The binder covers a surface of scytalidopepsin B formed by the protein's N-terminal segment and neighbouring loops and strands, where acidic side chains lie among aromatic and polar ones.

Target sequence: TVESNWGGAILIGSDFDTVSATANVPSASGGSSAAGTAWVGIDGDTCQTAILQTGFDWYGDGTYDAWYEWYPEVSDDFSGITISEGDSIQMSVTATSDTSGSATLENLTTGQKVSKSFSNESSGSLCRTNAEFIIEDFEECNSNGSDCEFVPFASFSPAVEFTDCSVTSDGESVSLDDAQITQVIINNQDVTDCSVSGTTVSCSYV

Starting minibinder, 65 residues: EAFRLEPLFVSEYGYLHLRLEISADADPALAEALRELVRENGDIYRVMKAPDGNIVYFFRIRLDR

This is the structural model for those sequences.
């Protein structure tokens, strides 16, 4: 069973504005149903009412998606950006209020950049008390939004490193020194080894 | 206390979101029965291991089922 579906680093605080990082796109294996994702976000840990997040998925058949989400609304794919193994992807979310903000992805390898703005979000409001850099074993549901299961978690290589991690709160930079580190745990075993050093969050598949 | 169940919010899509925390010290049979109950009645979307070793399930149930 999945005992923990998030791996990475989480900051708990207040008034978070912007969370950004650059990550490498790994190769993944395990077949077309196996997957994982890397993303940056605001809320979703101690605040469950919304998550503003953006990132990219890898699948065990060598395919990738780029996406944004204002949870609990359904996520959507970015068009206009291609994700390939070995690319460097800059990911950023900004909250401008509890109900407004933006998500931006830039493929630094290809030069493609896409962005989504959110305003007057009524599905859920941010608390702006969590900031995070996450590898996730995400869920997939059937077409009516029921019967959801965590995907088989894909092995991936090399380690995914979130570099140049930046968090601001009320316009001021926030250190990762106090970040809580979490691992994906499946069948009572860590399947990620995530750690923080300076402004880098590094997660390997183990 | 062996477990704690608390409602969180109701989404615009008609789901009640809930948090179930199960004590690391709970009877294993009770823990498994609670996990099965959550899987049978709802969709789990987040699982975490708390610093004290407790397992926390976040799940949602459709109110119109």
């Amino acid at each position: 069973t999945v005992e923990s579906n998030w791996g990475g680093a989480i900051l708990i605080g207040s008034d978070f504005d912007t969370v950004s990082a650059t990550a490498n796109v790994p190769s993944a294996s395990g077949g077309s149903s196996a997957a994982g994702t890397a993303w940056v976000g605001i809320d979703g840990d101690t605040c469950q009412t919304a998550i503003l997040q953006t990132g990219f998925d890898w699948y065990g058949d060598g395919t990738y998606d780029a996406w944004y989400e204002w949870y609990p609304e359904v996520s959507d794919d970015f068009s206009g950006i291609t994700i390939s193994e070995g690319d460097s992807i800059q990911m950023s979310v900004t909250a401008t209020s509890d109900t407004s903000g933006s998500a931006t992805l830039e493929n630094l390898t290809t030069g493609q950049k896409v962005s989504k703005s959110f305003s007057n979000e009524s599905s859920g409001s941010l608390c702006r008390t969590n900031a995070e850099f996450i590898i996730e074993d995400f869920e997939e549901c059937n077409s009516n939004g029921s019967d959801c299961e965590f995907v088989p978690f894909a092995s991936f290589s090399p380690a995914v490193e979130f570099t140049d991690c930046s968090v601001t709160s009320d316009g001021e930079s926030v250190s990762l020194d106090d970040a809580q580190i979490t691992q994906v745990i499946i069948n009572n075993q860590d399947v990620t080894d995530c750690s923080v050093s300076g402004t880098t969050v590094s997660c390997s598949y183990v | 206390e062996a477990f704690r169940l608390e409602p969180l919010f109701v989404s615009e899509y008609g789901y009640l979101h809930l948090r179930l925390e199960i004590s690391a010290d709970a009877d294993p049979a009770l823990a498994e029965a609670l996990r099965e109950l959550v899987r049978e009645n709802g969709d789990i979307y987040r699982v975490m291991k708390a610093p004290d070793g407790n397992i926390v399930y976040f799940f949602r149930i459709r109110l119109d089922r």

All structures and outcomes here are computed predictions, not experimental measurements.

## Mutant 1

Arg46→Asn changes a residue in the binder's third strand that rests against target Trp6 and forms a salt bridge with target Asp45. Predicted binding is essentially unchanged, and the starting design remains the running best. Asn46 hydrogen-bonds to target Asn5 and Trp6, which may offset the lost charge pair.

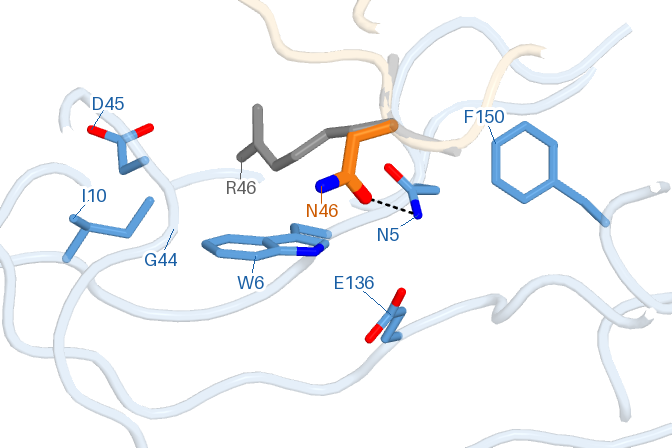
Arg46→Asn, with the old side chain gray, the new one orange, and target residues including Asn5, Trp6 and Asp45 blue. These views use one predicted model apiece and draw its polar contacts as dashes; a bond that most other predictions lack is treated as absent in the text.

## Mutant 2

Arg46→His/Val47→Ser alters the same arginine and its neighbour, which touches target Glu3 and Phe150 and pairs backbone to backbone with target Asn5. The pair leaves predicted binding about level and is not kept. His46 contacts target Asn5 and Trp6, while Ser47 retains the pairing and hydrogen-bonds to the target's N-terminal backbone. Polar contacts plausibly compensate for those lost.

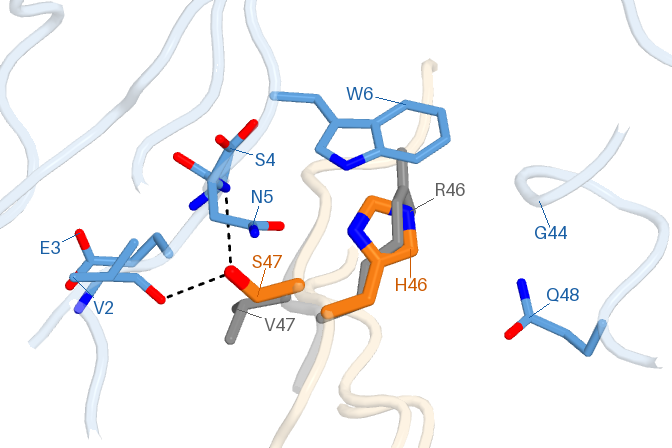
Arg46→His/Val47→Ser beside target Val2 through Trp6.

## Mutant 3

Phe9→Tyr/Glu12→Tyr replaces a first-strand residue touching target Thr49 and a loop residue touching target Ser122 and Ser123. Predicted binding is probably weaker, so the running best stands. Tyr9 adds a hydrogen bond to the backbone of target Gln48, but Tyr12 loses one to target Ser122, perhaps an unfavorable trade.

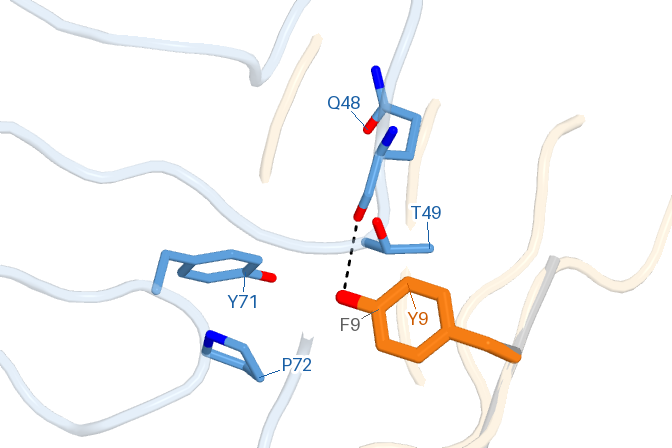
Phe9→Tyr near target Gln48, Thr49, Tyr71 and Pro72.

## Mutant 4

Tyr45→His/Phe58→Gln exchanges aromatics on the third and fourth strands that lie against target Tyr71 and Gln48, respectively. This is predicted to boost binding and becomes the running best. Both contacts persist, and the His45 backbone gains a hydrogen bond to target Asn5, although binder Arg60 loses its salt bridge with target Glu139. The smaller ring may let the third strand settle closer.

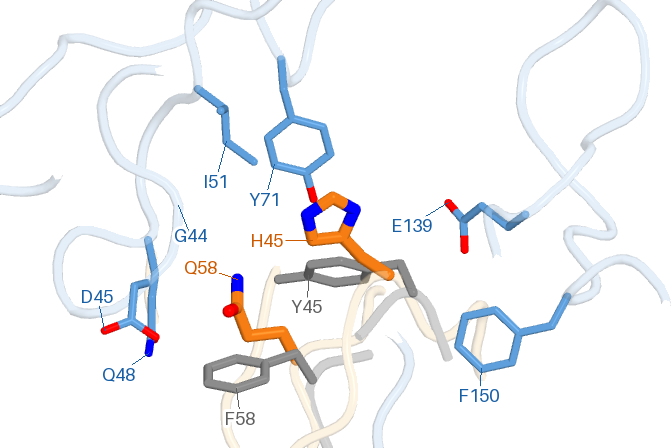
Tyr45→His/Phe58→Gln among target Gln48, Tyr71 and Glu139.

## Mutant 5

In Ser11→Asp/Glu12→Asp/Ala50→Leu/Ile55→Leu, the original serine grazes target Pro72 and the glutamate meets target Ser122 and Ser123. The other two, on the third and fourth strands, lack persistent target contacts. Predicted binding is stronger, and all four replacements are carried forward. Asp11 sits more firmly on target Pro72, Asp12 keeps the hydrogen bond to target Ser122, and Leu55 reaches target Glu3, while Leu50 remains unengaged. Closer packing may contribute, but no single replacement can be credited.

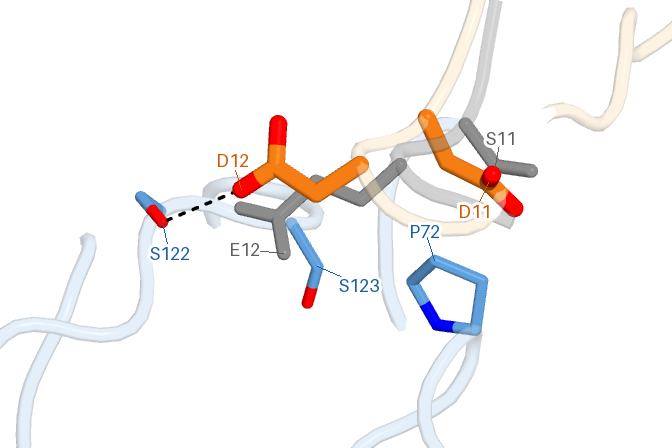
Ser11→Asp/Glu12→Asp beside target Pro72, Ser122 and Ser123.

## Mutant 6

Gln58→Phe restores the original ring where glutamine touches target Gln48. The reversion is predicted to boost binding slightly and is retained. Phe58 keeps that contact, and binder Phe9 and His45 now also engage target Gln48, possibly explaining the gain. This suggests that His45 drove the improvement in mutant 4.

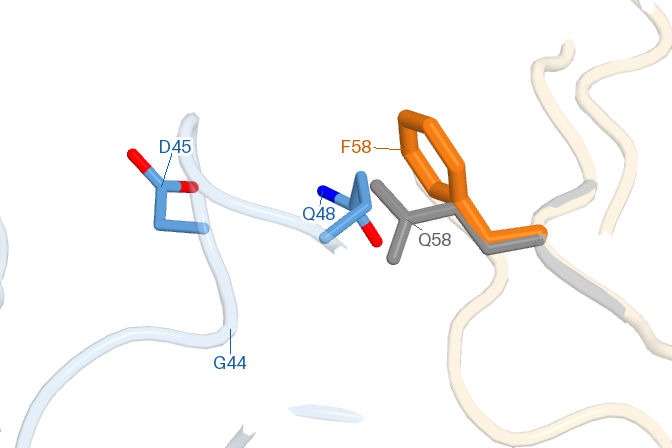
Gln58→Phe near target Gly44, Asp45 and Gln48.

## Mutant 7

Phe58→Asp substitutes a short acid for the ring lying on target Gln48. Little changes in predicted binding, and Phe58 stays. Aspartate also touches that glutamine, so an aromatic ring appears dispensable here.

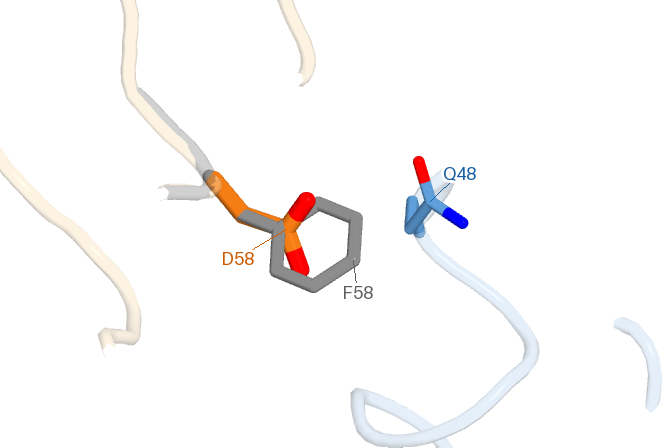
Phe58→Asp beside target Gln48.

## Mutant 8

Asp12→Arg/Arg46→Met changes the loop residue touching target Ser123 and the arginine spanning target Trp6 and Asp45. Together they are predicted to diminish binding and are dropped. Arg12 gains a salt bridge with target Glu73. Met46 still covers target Trp6 but offers no polar substitute for its lost salt bridge, which may outweigh that gain.

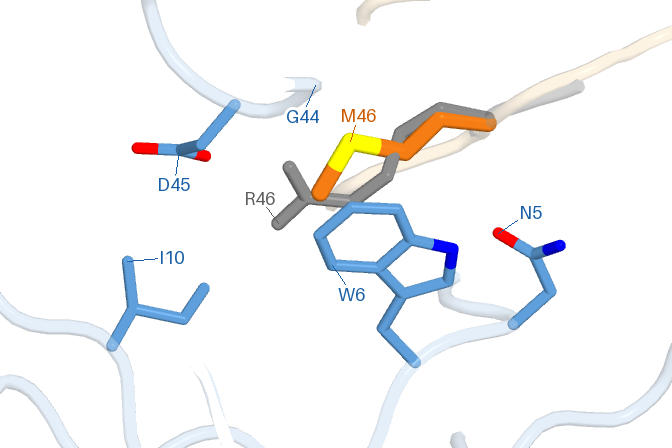
Arg46→Met near target Asn5, Trp6 and Asp45.

## Mutant 9

His17→Trp/Phe58→Tyr enlarges a second-strand residue against target Tyr71 and the ring against target Gln48. Predicted binding is much weaker, and neither is kept. Both new rings retain their partners, but binder Leu8, Asp11 and Ile44 lose packing contacts. Added bulk may shift the binder, although the contacts do not clearly explain so large a loss.

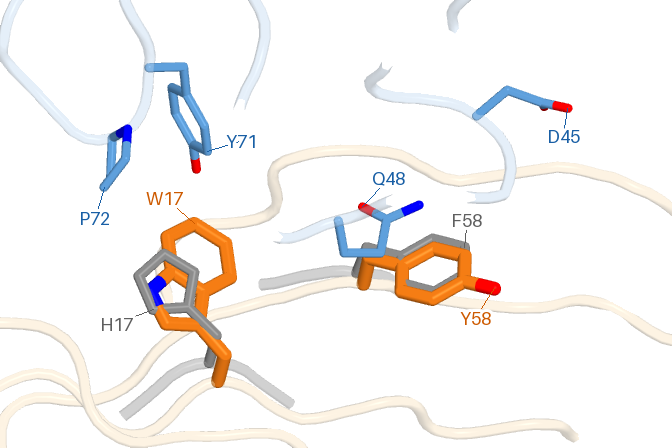
His17→Trp/Phe58→Tyr with target Asp45, Gln48, Tyr71 and Pro72.

## Mutant 10

Asp11→Asn/Leu16→Ile/Arg46→Tyr/Val47→Arg alters the contact with target Pro72, a second-strand residue without a regular target partner, and the third-strand pair contacting target Val2 through Trp6, Asp45 and Phe150. The combination is predicted to diminish binding sharply and is discarded. The binder can no longer be placed reliably, so its new contacts are unknown. Bulky side chains at positions 46 and 47 could obstruct strand pairing.

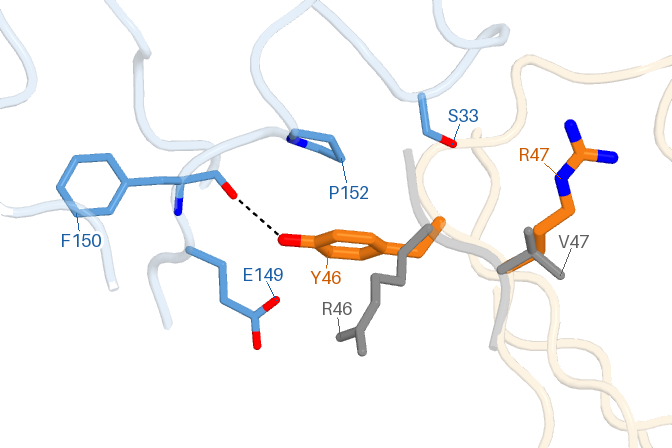
Arg46→Tyr/Val47→Arg, with the old binder superimposed on the new pose, near target Ser33, Glu149, Phe150 and Pro152.

## Mutant 11

Asp12→Leu/Arg39→Val removes charges from the loop beside target Ser123 and a helix position that only brushes target Cys148. With predicted binding about the same, the running best stands. Leu12 lies against target Ser122 and Ser123, and Val39 remains marginal, suggesting that neither charge is essential.

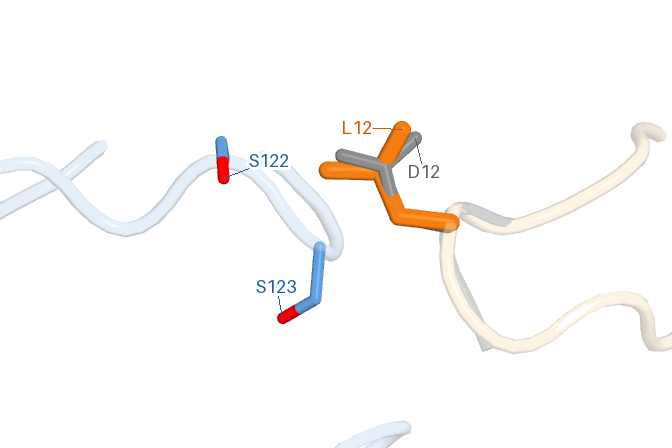
Asp12→Leu beside target Ser122 and Ser123.

## Mutant 12

Tyr13→Met/Arg46→Met replaces a loop ring resting on target Pro72 and Glu73, along with the arginine paired with target Asp45. Weaker binding is predicted, and the pair is set aside. Both methionines preserve the packing, but the salt bridge disappears. The parallel with mutant 8 implicates Met46, though neither mutant isolates it.

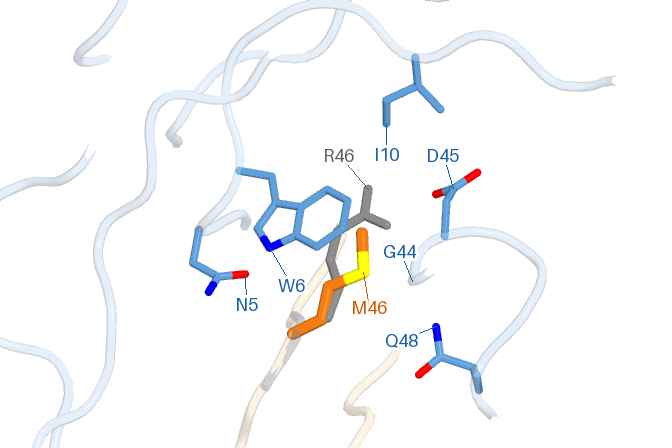
Arg46→Met with target Trp6, Asp45 and Gln48.

## Mutant 13

Arg46→Asp reverses the charge that sits beside target Trp6 and Asp45. This alone makes predicted binding far weaker, so arginine stays. Like asparagine in mutant 1, Asp46 hydrogen-bonds to target Asn5 and Trp6, but it also brings negative charge close to target Glu136. Repulsion is therefore a likelier cause than the missing salt bridge alone.

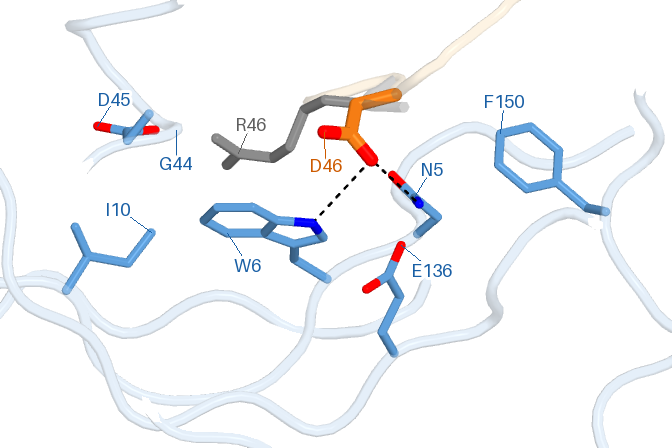
Arg46→Asp among target Asn5, Trp6, Asp45 and Glu136.

## Mutant 14

Ile44→Tyr/Arg46→Met/Val47→Asp/Lys49→Leu rewrites much of the third strand. Besides the contacts of binder Arg46 and Val47, this involves those of Ile44 with target Glu139 and Phe150, and of Lys49 with target Glu3 and Asn188. Predicted binding is greatly diminished, and the mutant is not adopted. No dependable binding geometry emerges. Removing two positive charges and adding an acid plausibly suits this acidic surface poorly.

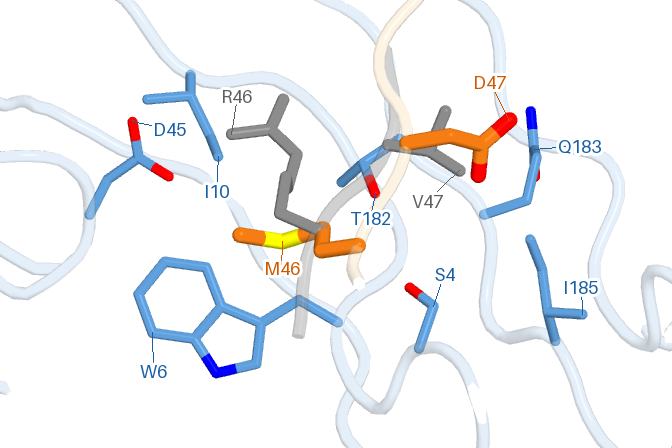
Arg46→Met/Val47→Asp, with the old binder overlaid on the new pose, near target Ser4, Trp6, Asp45 and Ile185.

## The final design

The overall best is mutant 6, which differs from the start by Ser11→Asp/Glu12→Asp/Tyr45→His/Ala50→Leu/Ile55→Leu. Its predicted binding is far stronger than the starting design's, and its interface is modelled with confidence.

Final sequence: EAFRLEPLFVDDYGYLHLRLEISADADPALAEALRELVRENGDIHRVMKLPDGNLVYFFRIRLDR

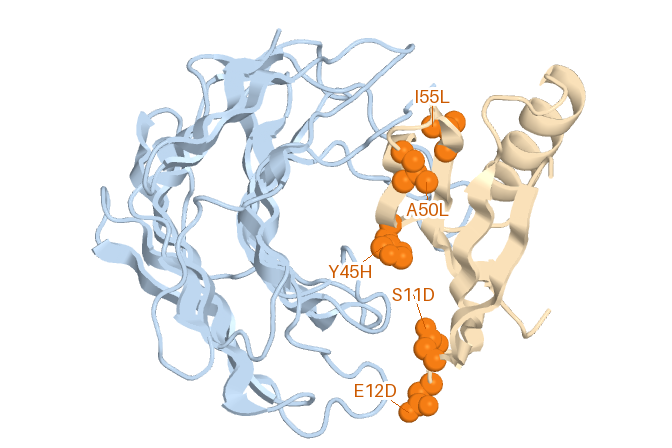
The final complex, with the target pale blue, the binder pale orange, and side chains that differ from the start as orange spheres.

The predictions favor an interface carried by the binder's third strand, with Val47 and Lys49 pairing backbone to backbone with target Asn5 and Glu3, and nonpolar Ile44 covering target Phe150. Histidine appears preferable to tyrosine at binder position 45, where it hydrogen-bonds to target Gln48 and Tyr71. Position 46 suits arginine or, at least in the starting design, a neutral hydrogen-bonding side chain. Position 47 accommodates compact residues such as valine or serine.

At the periphery, binder positions 12 and 58 tolerate both acidic and nonpolar side chains, with phenylalanine slightly ahead of glutamine at 58. The predictions most clearly disfavor an acid at position 46. Combined replacements also argue, less directly, against methionine there, enlarging positions 17 and 58 together, and extensive third-strand changes that put a charge at position 47.